Target, the C-deglycosylation enzyme beta subunit from Pseudomonadota: MLPVERVIGEEGLSATGGEMKLAMRLPWYRSLPFSTVEVPSLEIDGEAVDLSGALVEYDGERWPLAENGEKVDTFWFVRDSAFLVLPGKVLDAGSDHSVSLVVNVNPPYIPGMKRVNPQTSTLRVAA

Starting minibinder: GKEAIKAFFVLLFSQLRGLREKVKANGSRYSVEEYKALARDIQEYFEFYKKNDGFTEEELEEAKNQ

A model of the two together, with the target as the first chain:
Amino acid sequence: MLPVERVIGEEGLSATGGEMKLAMRLPWYRSLPFSTVEVPSLEIDGEAVDLSGALVEYDGERWPLAENGEKVDTFWFVRDSAFLVLPGKVLDAGSDHSVSLVVNVNPPYIPGMKRVNPQTSTLRVAA
Amino acid sequence: GKEAIKAFFVLLFSQLRGLREKVKANGSRYSVEEYKALARDIQEYFEFYKKNDGFTEEELEEAKNQ
């Protein structure tokens, strides 16, 4: 019923233009600024992915994932997907992959709260 | 069902009223933006549940007033 349990967005996984994009949904019941959100890990087919160069794409803008803490005024709304972007990562269209994504939320109105939200799904790379 | 949906809106409206009082008492720019974001969330959830579950404006109003 509530959307808080979804971490991987319905748009799934794509790998076009020389970059991989993975849809994400905010795993919280209220919209939060990106500064309260962390993406601590991504695994594809059981192998950890280096996120040091990853970007977040949202509402027509892109920024380095490492700069999420600076996005204090950019709200991730509960019905919107954001995209984790890995430049230079290539996956074959139509191939299936096991994707394990973790998204953490730290709601500022609940001091000390950190909600760790893992999801694993088999995703087919979209064209 | 619809009782779970109504209970969710009761919770959100309760939080919205709390944020409204916070803004009235000594609103920062952030608390105003937080209020606006929650108001938008409520509207977006209503549109979703109206479309997908037949949730009505009357049921929303009942939740708001509880």

All structures and effects on binding described here are computed predictions, not laboratory measurements.

## Variant 1: Y30M

The Y30M variant is predicted to bind less strongly than the running best, which at this point is the starting design. Binder Y30, on helix 2, only grazes target P33, V72, F75 and P108, yet with methionine there the binder cannot be placed reliably on the target. The broad ring may suit this largely nonpolar patch better than a flexible chain does, although such light contacts are thin evidence. Tyrosine stays.

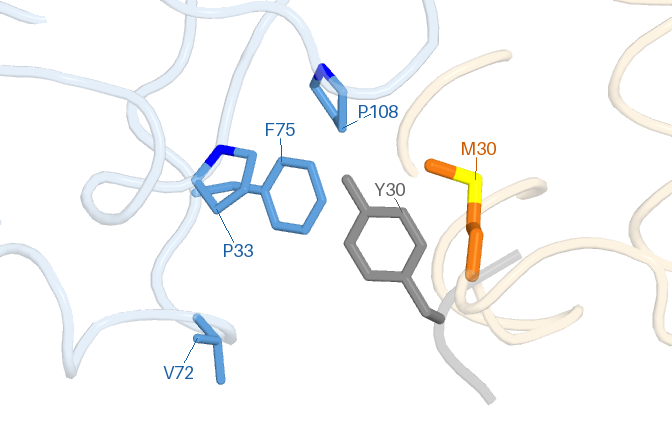
Y30M laid onto the earlier design's pose, with the old side chain in gray, the new one in orange, and target P33, V72, F75 and P108 in blue. Here and below, any dashes link polar atoms that lie close in one sampled model; the text follows the consensus of the predictions, so the two can differ.

## Variant 2: Y49H

Judged against the running best, the Y49H variant's predicted hold on the target is far looser. Binder Y49, on helix 2, makes only glancing contact with target L2, and the smaller, more polar histidine leaves the binder without a convincing bound position. So slight a contact does not explain so large a loss. The swap is dropped.

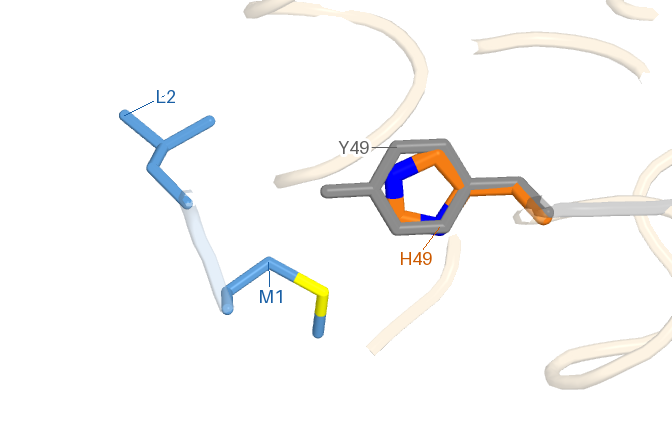
Y49H laid onto the earlier design's pose, with target M1 and L2.

## Variant 3: R29V

Following R29V, the modelled complex with the target is much less stable. Binder R29, on helix 2, forms a salt bridge with target D73. Valine has neither the charge nor the reach to replace it, and no dependable arrangement of the two proteins emerges. The charge pair probably helps to locate the helix against this target loop, and arginine is retained.

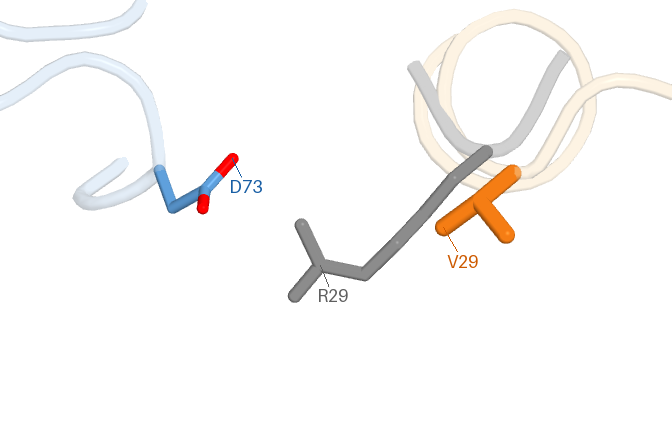
R29V laid onto the earlier design's pose, with target D73.

## Variant 4: F8W

The F8W variant is expected to bind far less strongly than the running best. Binder F8, on helix 1, rests against target Y29, whereas with tryptophan the binder's placement becomes uncertain. Both side chains are aromatic, so the likely trouble is the size or shape of the double ring. Phenylalanine stays.

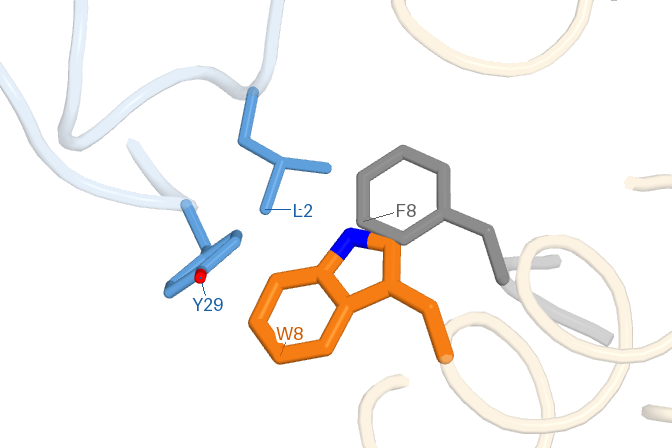
F8W with target L2 and Y29.

## Variant 5: R40L

Compared with the running best, the R40L variant has a much looser computed hold on the target. Binder R40, on helix 2, does two jobs: it lies against target F77 and pairs its charge with target D80. The leucine variant yields no trustworthy complex. Leucine could in principle cover an aromatic ring but cannot form a salt bridge, which points to the lost charge as a cause. The swap is not kept.

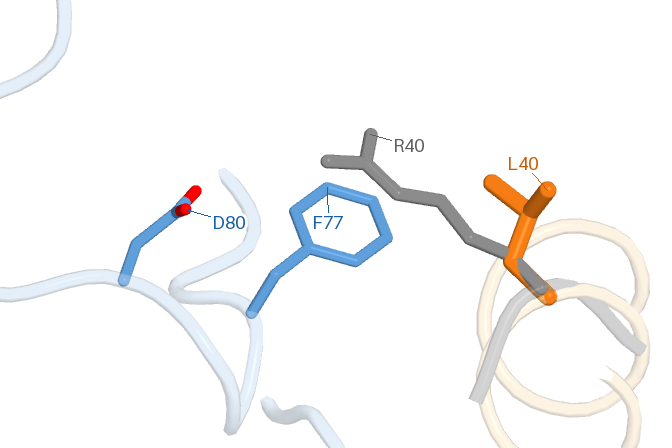
R40L with target F77 and D80.

## Variant 6: L38Y

After L38Y, the complex is predicted to be far less stable. Binder L38, on helix 2, sits against target R30, and with tyrosine in its place the binder has no well-defined position. Arginine has a nonpolar stem that a compact aliphatic side chain can cover well, and a long, rigid ring may not fit the same space. Leucine remains.

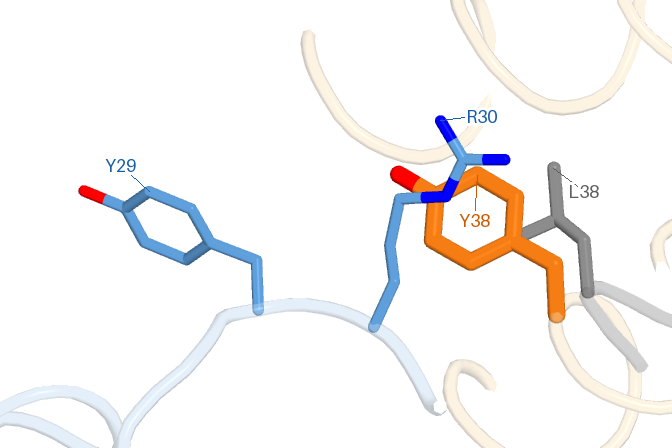
L38Y with target Y29 and R30.

## Variant 7: E61L

The E61L variant is computed to bind less strongly than the running best. Binder position 61 is on helix 3, and neither glutamate nor leucine keeps up any contact with the target, so the interface does not explain the result. An indirect effect on the binder's own fold is possible. Glutamate stays.

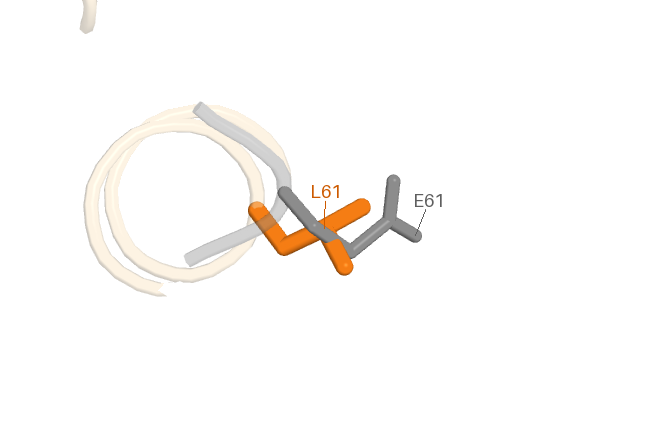
E61L, with no target residue near enough to be drawn.

## Variant 8: Y45N

Judged against the running best, the Y45N variant's predicted hold on the target is firmer. Binder Y45, on helix 2, leans on target P3 and V78 and hydrogen bonds to the backbone of target Y29. Asparagine exchanges these contacts for a hydrogen bond to target R79. Nearby, binder D41 gains contact with target F77, while binder E44 ends up close to the like charge of target D80.

The small amide may let the helix settle better along this target loop, outweighing both the loss of the ring and the meeting of two acids. Y45N is carried forward in the new running best.

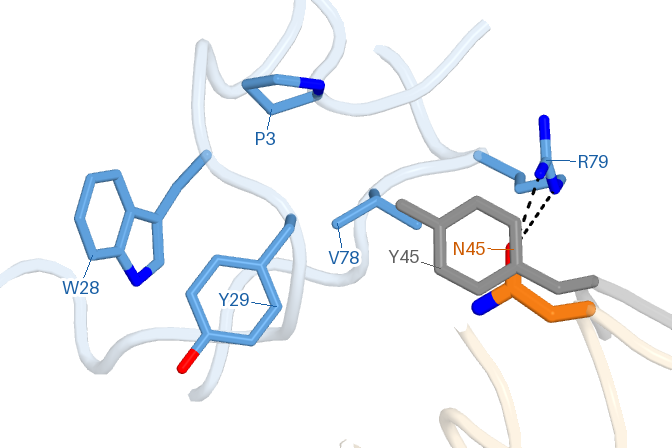
Y45N with target P3, W28, Y29, V78 and R79.

## Variant 9: L38H

Following L38H, the modelled complex is much less stable. The swap removes the leucine that helix 2 sets against target R30, and no reliable docking remains. Histidine is smaller than tyrosine yet also fares badly, which suggests that this spot prefers an aliphatic side chain to a flat ring with polar atoms. Leucine is kept.

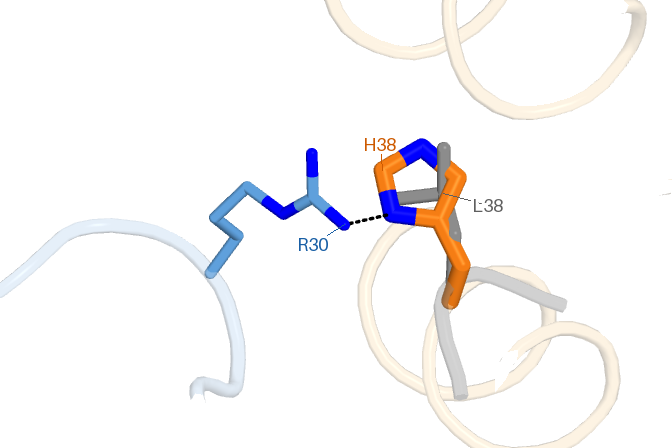
L38H with target R30.

## Variant 10: E33L

The E33L variant is predicted to bind more strongly than the running best. Binder E33, on helix 2, just brushes target F75, whereas leucine settles against target D73. The gain plausibly comes from taking a negative charge away from an acidic neighbor and adding nonpolar surface beside an aromatic one. E33L joins Y45N in the running best.

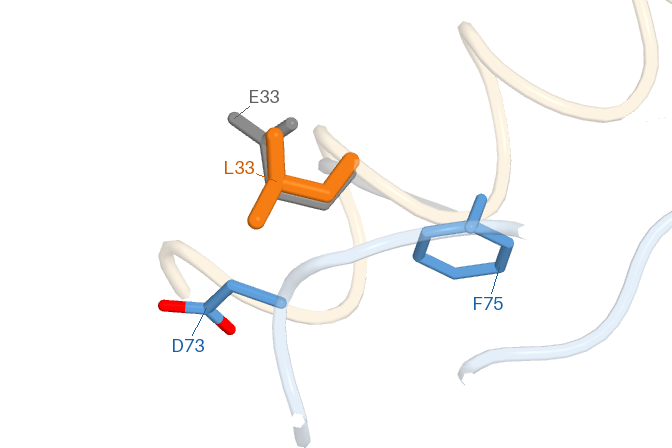
E33L with target D73 and F75.

## Variant 11: L33F

Set against the running best, the L33F variant's modelled hold on the target is far looser. Phenylalanine at binder position 33 touches target D73 just as leucine does, so the contacts do not account for the drop. The larger, stiffer ring may be harder to accommodate; nonpolar character alone appears insufficient. Leucine stays.

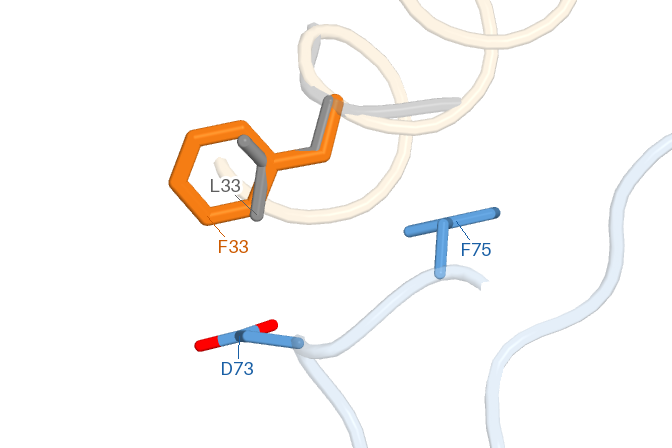
L33F with target D73 and F75.

## Variant 12: Q15I

After Q15I, the complex is predicted to be about equally stable. Binder Q15, on helix 1, hydrogen bonds to target Y29 and R30 and also lies against that tyrosine. Isoleucine keeps the packing but loses the hydrogen bonds, while binder F8 gains contact with target P3 and binder L11 with target Y29. The added nonpolar contact may make up for the lost polar bonds. With no clear gain, the running best keeps glutamine.

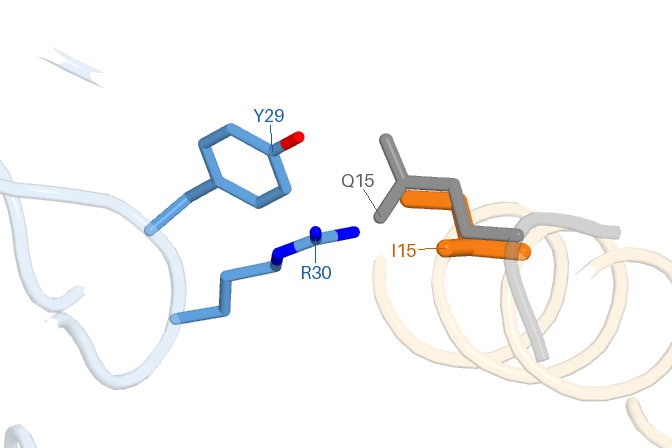
Q15I with target Y29 and R30.

## Variant 13: R40Y

The R40Y variant is expected to bind much less strongly than the running best. Tyrosine preserves the contact with target F77 but gives up the salt bridge to target D80. Binder A37 and D41 also lose touch with target F77, and binder E44 is no longer near target D80, a relief that does not rescue the variant. Together with R40L, this suggests that packing cannot stand in for the charge pair. Arginine remains.

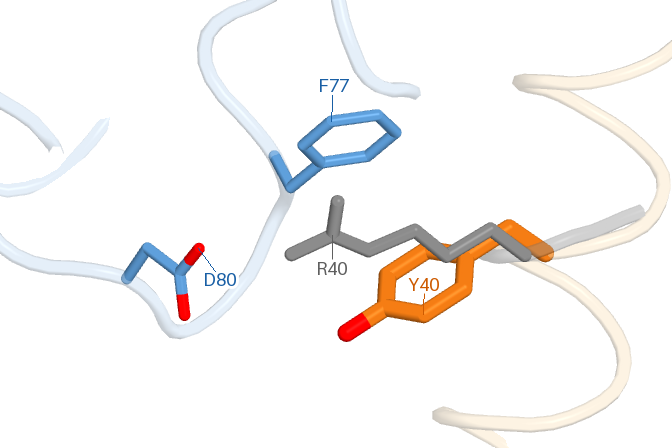
R40Y with target F77 and D80.

## Variant 14: Q15Y

Judged against the running best, the Q15Y variant's computed hold on the target is much looser. Tyrosine lies against target R30 and Y109, in place of glutamine's hydrogen bonds and its contact with target Y29. Binder L12 also parts from target Y29, and the salt bridge between binder E34 and target R30 breaks. Binder Y30 trades its contact with target F75 for a hydrogen bond to the backbone of target V72, and binder F8 reaches target P3.

Since isoleucine loses the same hydrogen bonds at no evident cost, the likelier cause is the bulky ring disturbing its neighbors. The swap is dropped.

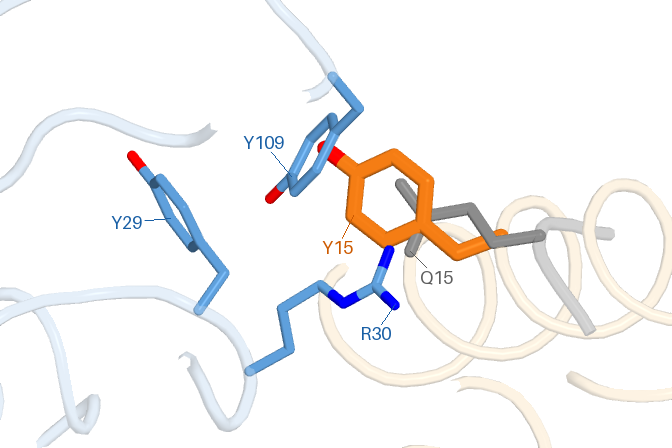
Q15Y with target Y29, R30 and Y109.

## Variant 15: A37W

Following A37W, the predicted complex is far less stable. Binder A37, on helix 2, tucks against target F75 and F77, and with tryptophan no credible bound arrangement is found. Alanine's methyl group probably lets the helix come close to these rings, leaving little room for a large side chain. Alanine stays.

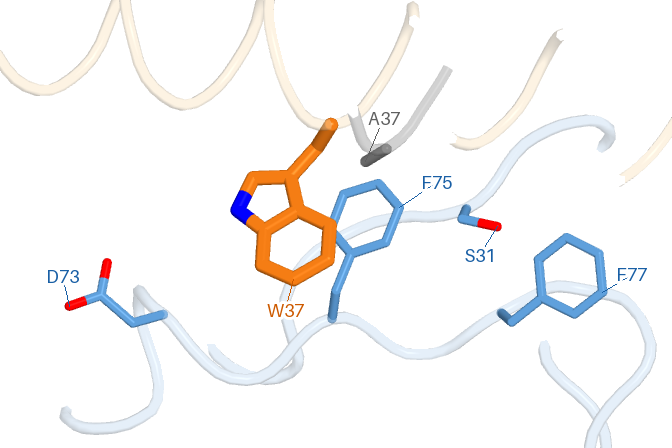
A37W with target S31, D73, F75 and F77.

## Variant 16: L33D

The L33D variant is computed to bind less strongly than the running best. Where binder L33 rests against target D73, aspartate sets one negative charge beside another, and the salt bridge from binder R29 to target D73 is lost. New contacts from binder F8 to target P3 and from binder L11 to target Y29 do not make up the difference. Both acids rank below leucine here, consistent with repulsion from the target's aspartate. Leucine is retained.

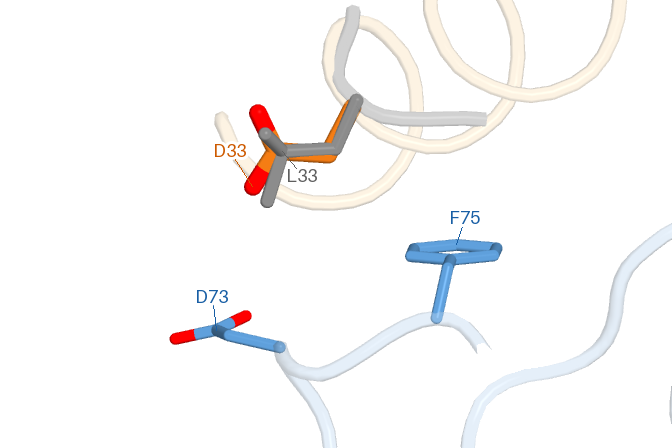
L33D with target D73 and F75.

## Variant 17: E44T

Compared with the running best, the E44T variant has a firmer predicted hold on the target. Binder E44, on helix 2, sits near the negative charge of target D80, whereas neutral threonine fits against target V78 and R79. Elsewhere, binder L12 gains contact with target R30, binder Y30 with target P33 and binder D41 with target V78, while binder A37 and D41 come away from target F77.

Relief of the repulsion and the close fit of a short, branched side chain probably both contribute. E44T is carried forward with Y45N and E33L.

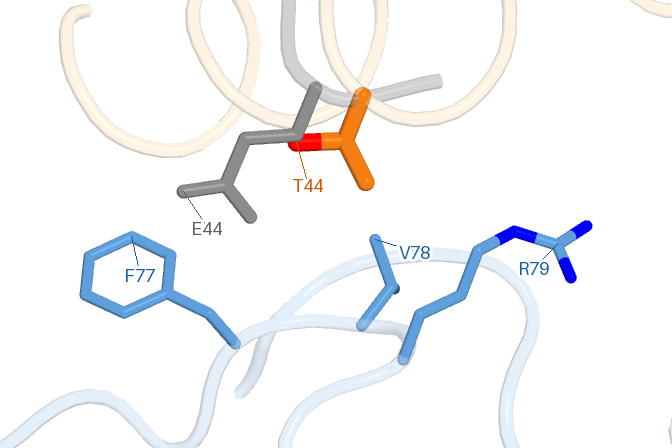
E44T with target F77, V78 and R79.

## Variant 18: R40I

After R40I, the modelled complex is less stable. Isoleucine still meets target F77, and binder A37 regains contact with that ring, but the salt bridge to target D80 is gone. The loss is milder than with leucine or tyrosine, though those swaps are made on different backgrounds. All three remove the positive charge, which is the simplest shared explanation. Arginine stays.

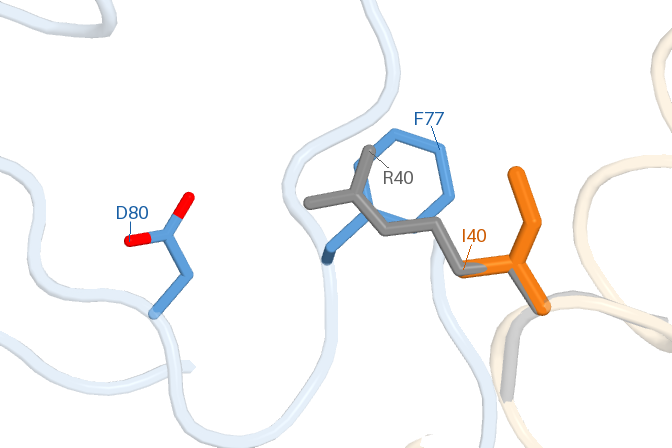
R40I with target F77 and D80.

## Variant 19: F48Y

The F48Y variant is predicted to bind about as strongly as the running best. Binder F48, on helix 2, lies against target R79, and tyrosine does the same. The ring they share seems to supply the contact, with the hydroxyl adding little. Phenylalanine is kept.

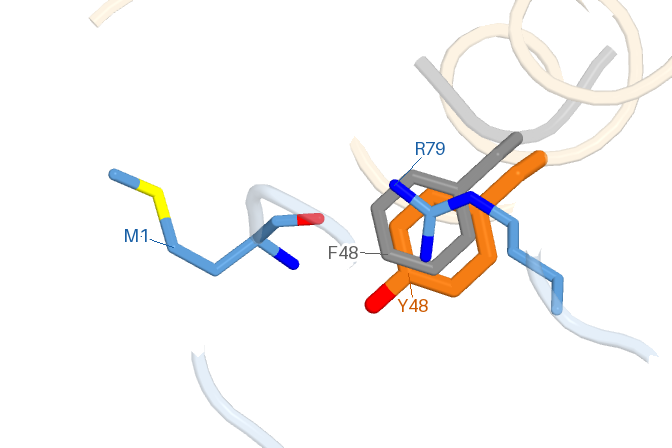
F48Y with target M1 and R79.

## The resulting design

The overall best carries E33L, E44T and Y45N. It is predicted to bind far better than the starting design, and its interface is modelled with confidence.

Its sequence: GKEAIKAFFVLLFSQLRGLREKVKANGSRYSVLEYKALARDIQTNFEFYKKNDGFTEEELEEAKNQ

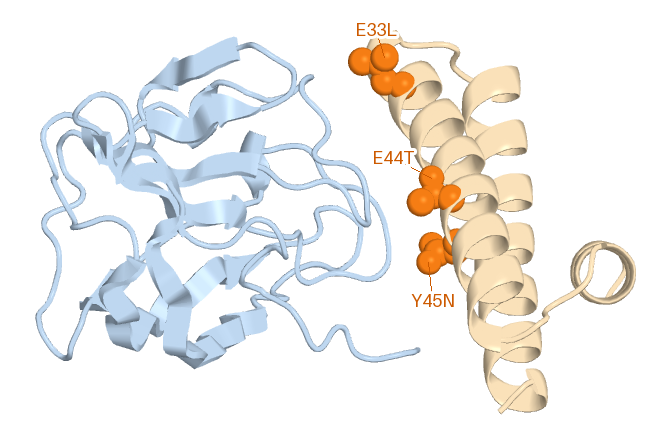
The whole final complex, with the target in pale blue, the binder in pale orange and the side chains that differ from the start as orange spheres.

## What this target wants from a binder

The predictions favor a binder that lays helix 2 across the target's loops with matched charges: binder R29 with target D73, binder R40 with target D80, and binder E34 with target R30. Every tested replacement of those two binder arginines weakens predicted binding. Binder D41 adds hydrogen bonds to target S31, although neither it nor binder E34 is varied.

Among these anchors, the predictions favor compact, uncharged side chains on the binder: leucine at 33 against target D73 and F75, alanine at 37 against target F75, leucine at 38 against target R30, threonine at 44 against target V78 and R79, and asparagine at 45 bonding to target R79. Binder position 30 does better with tyrosine than methionine beside target P33 and F75, and position 48 accepts phenylalanine or tyrosine. On helix 1, binder F8, L12 and Q15 gather around target Y29 and R30, with isoleucine tolerated at 15.

The predictions disfavor acids at binder positions 33 and 44, next to the target's aspartates, as well as a larger ring at 8 and the rings tried at 15, 33, 37, 38 and 40. They also favor keeping binder Y49 and E61, so a residue with little or no target contact is not necessarily free to change.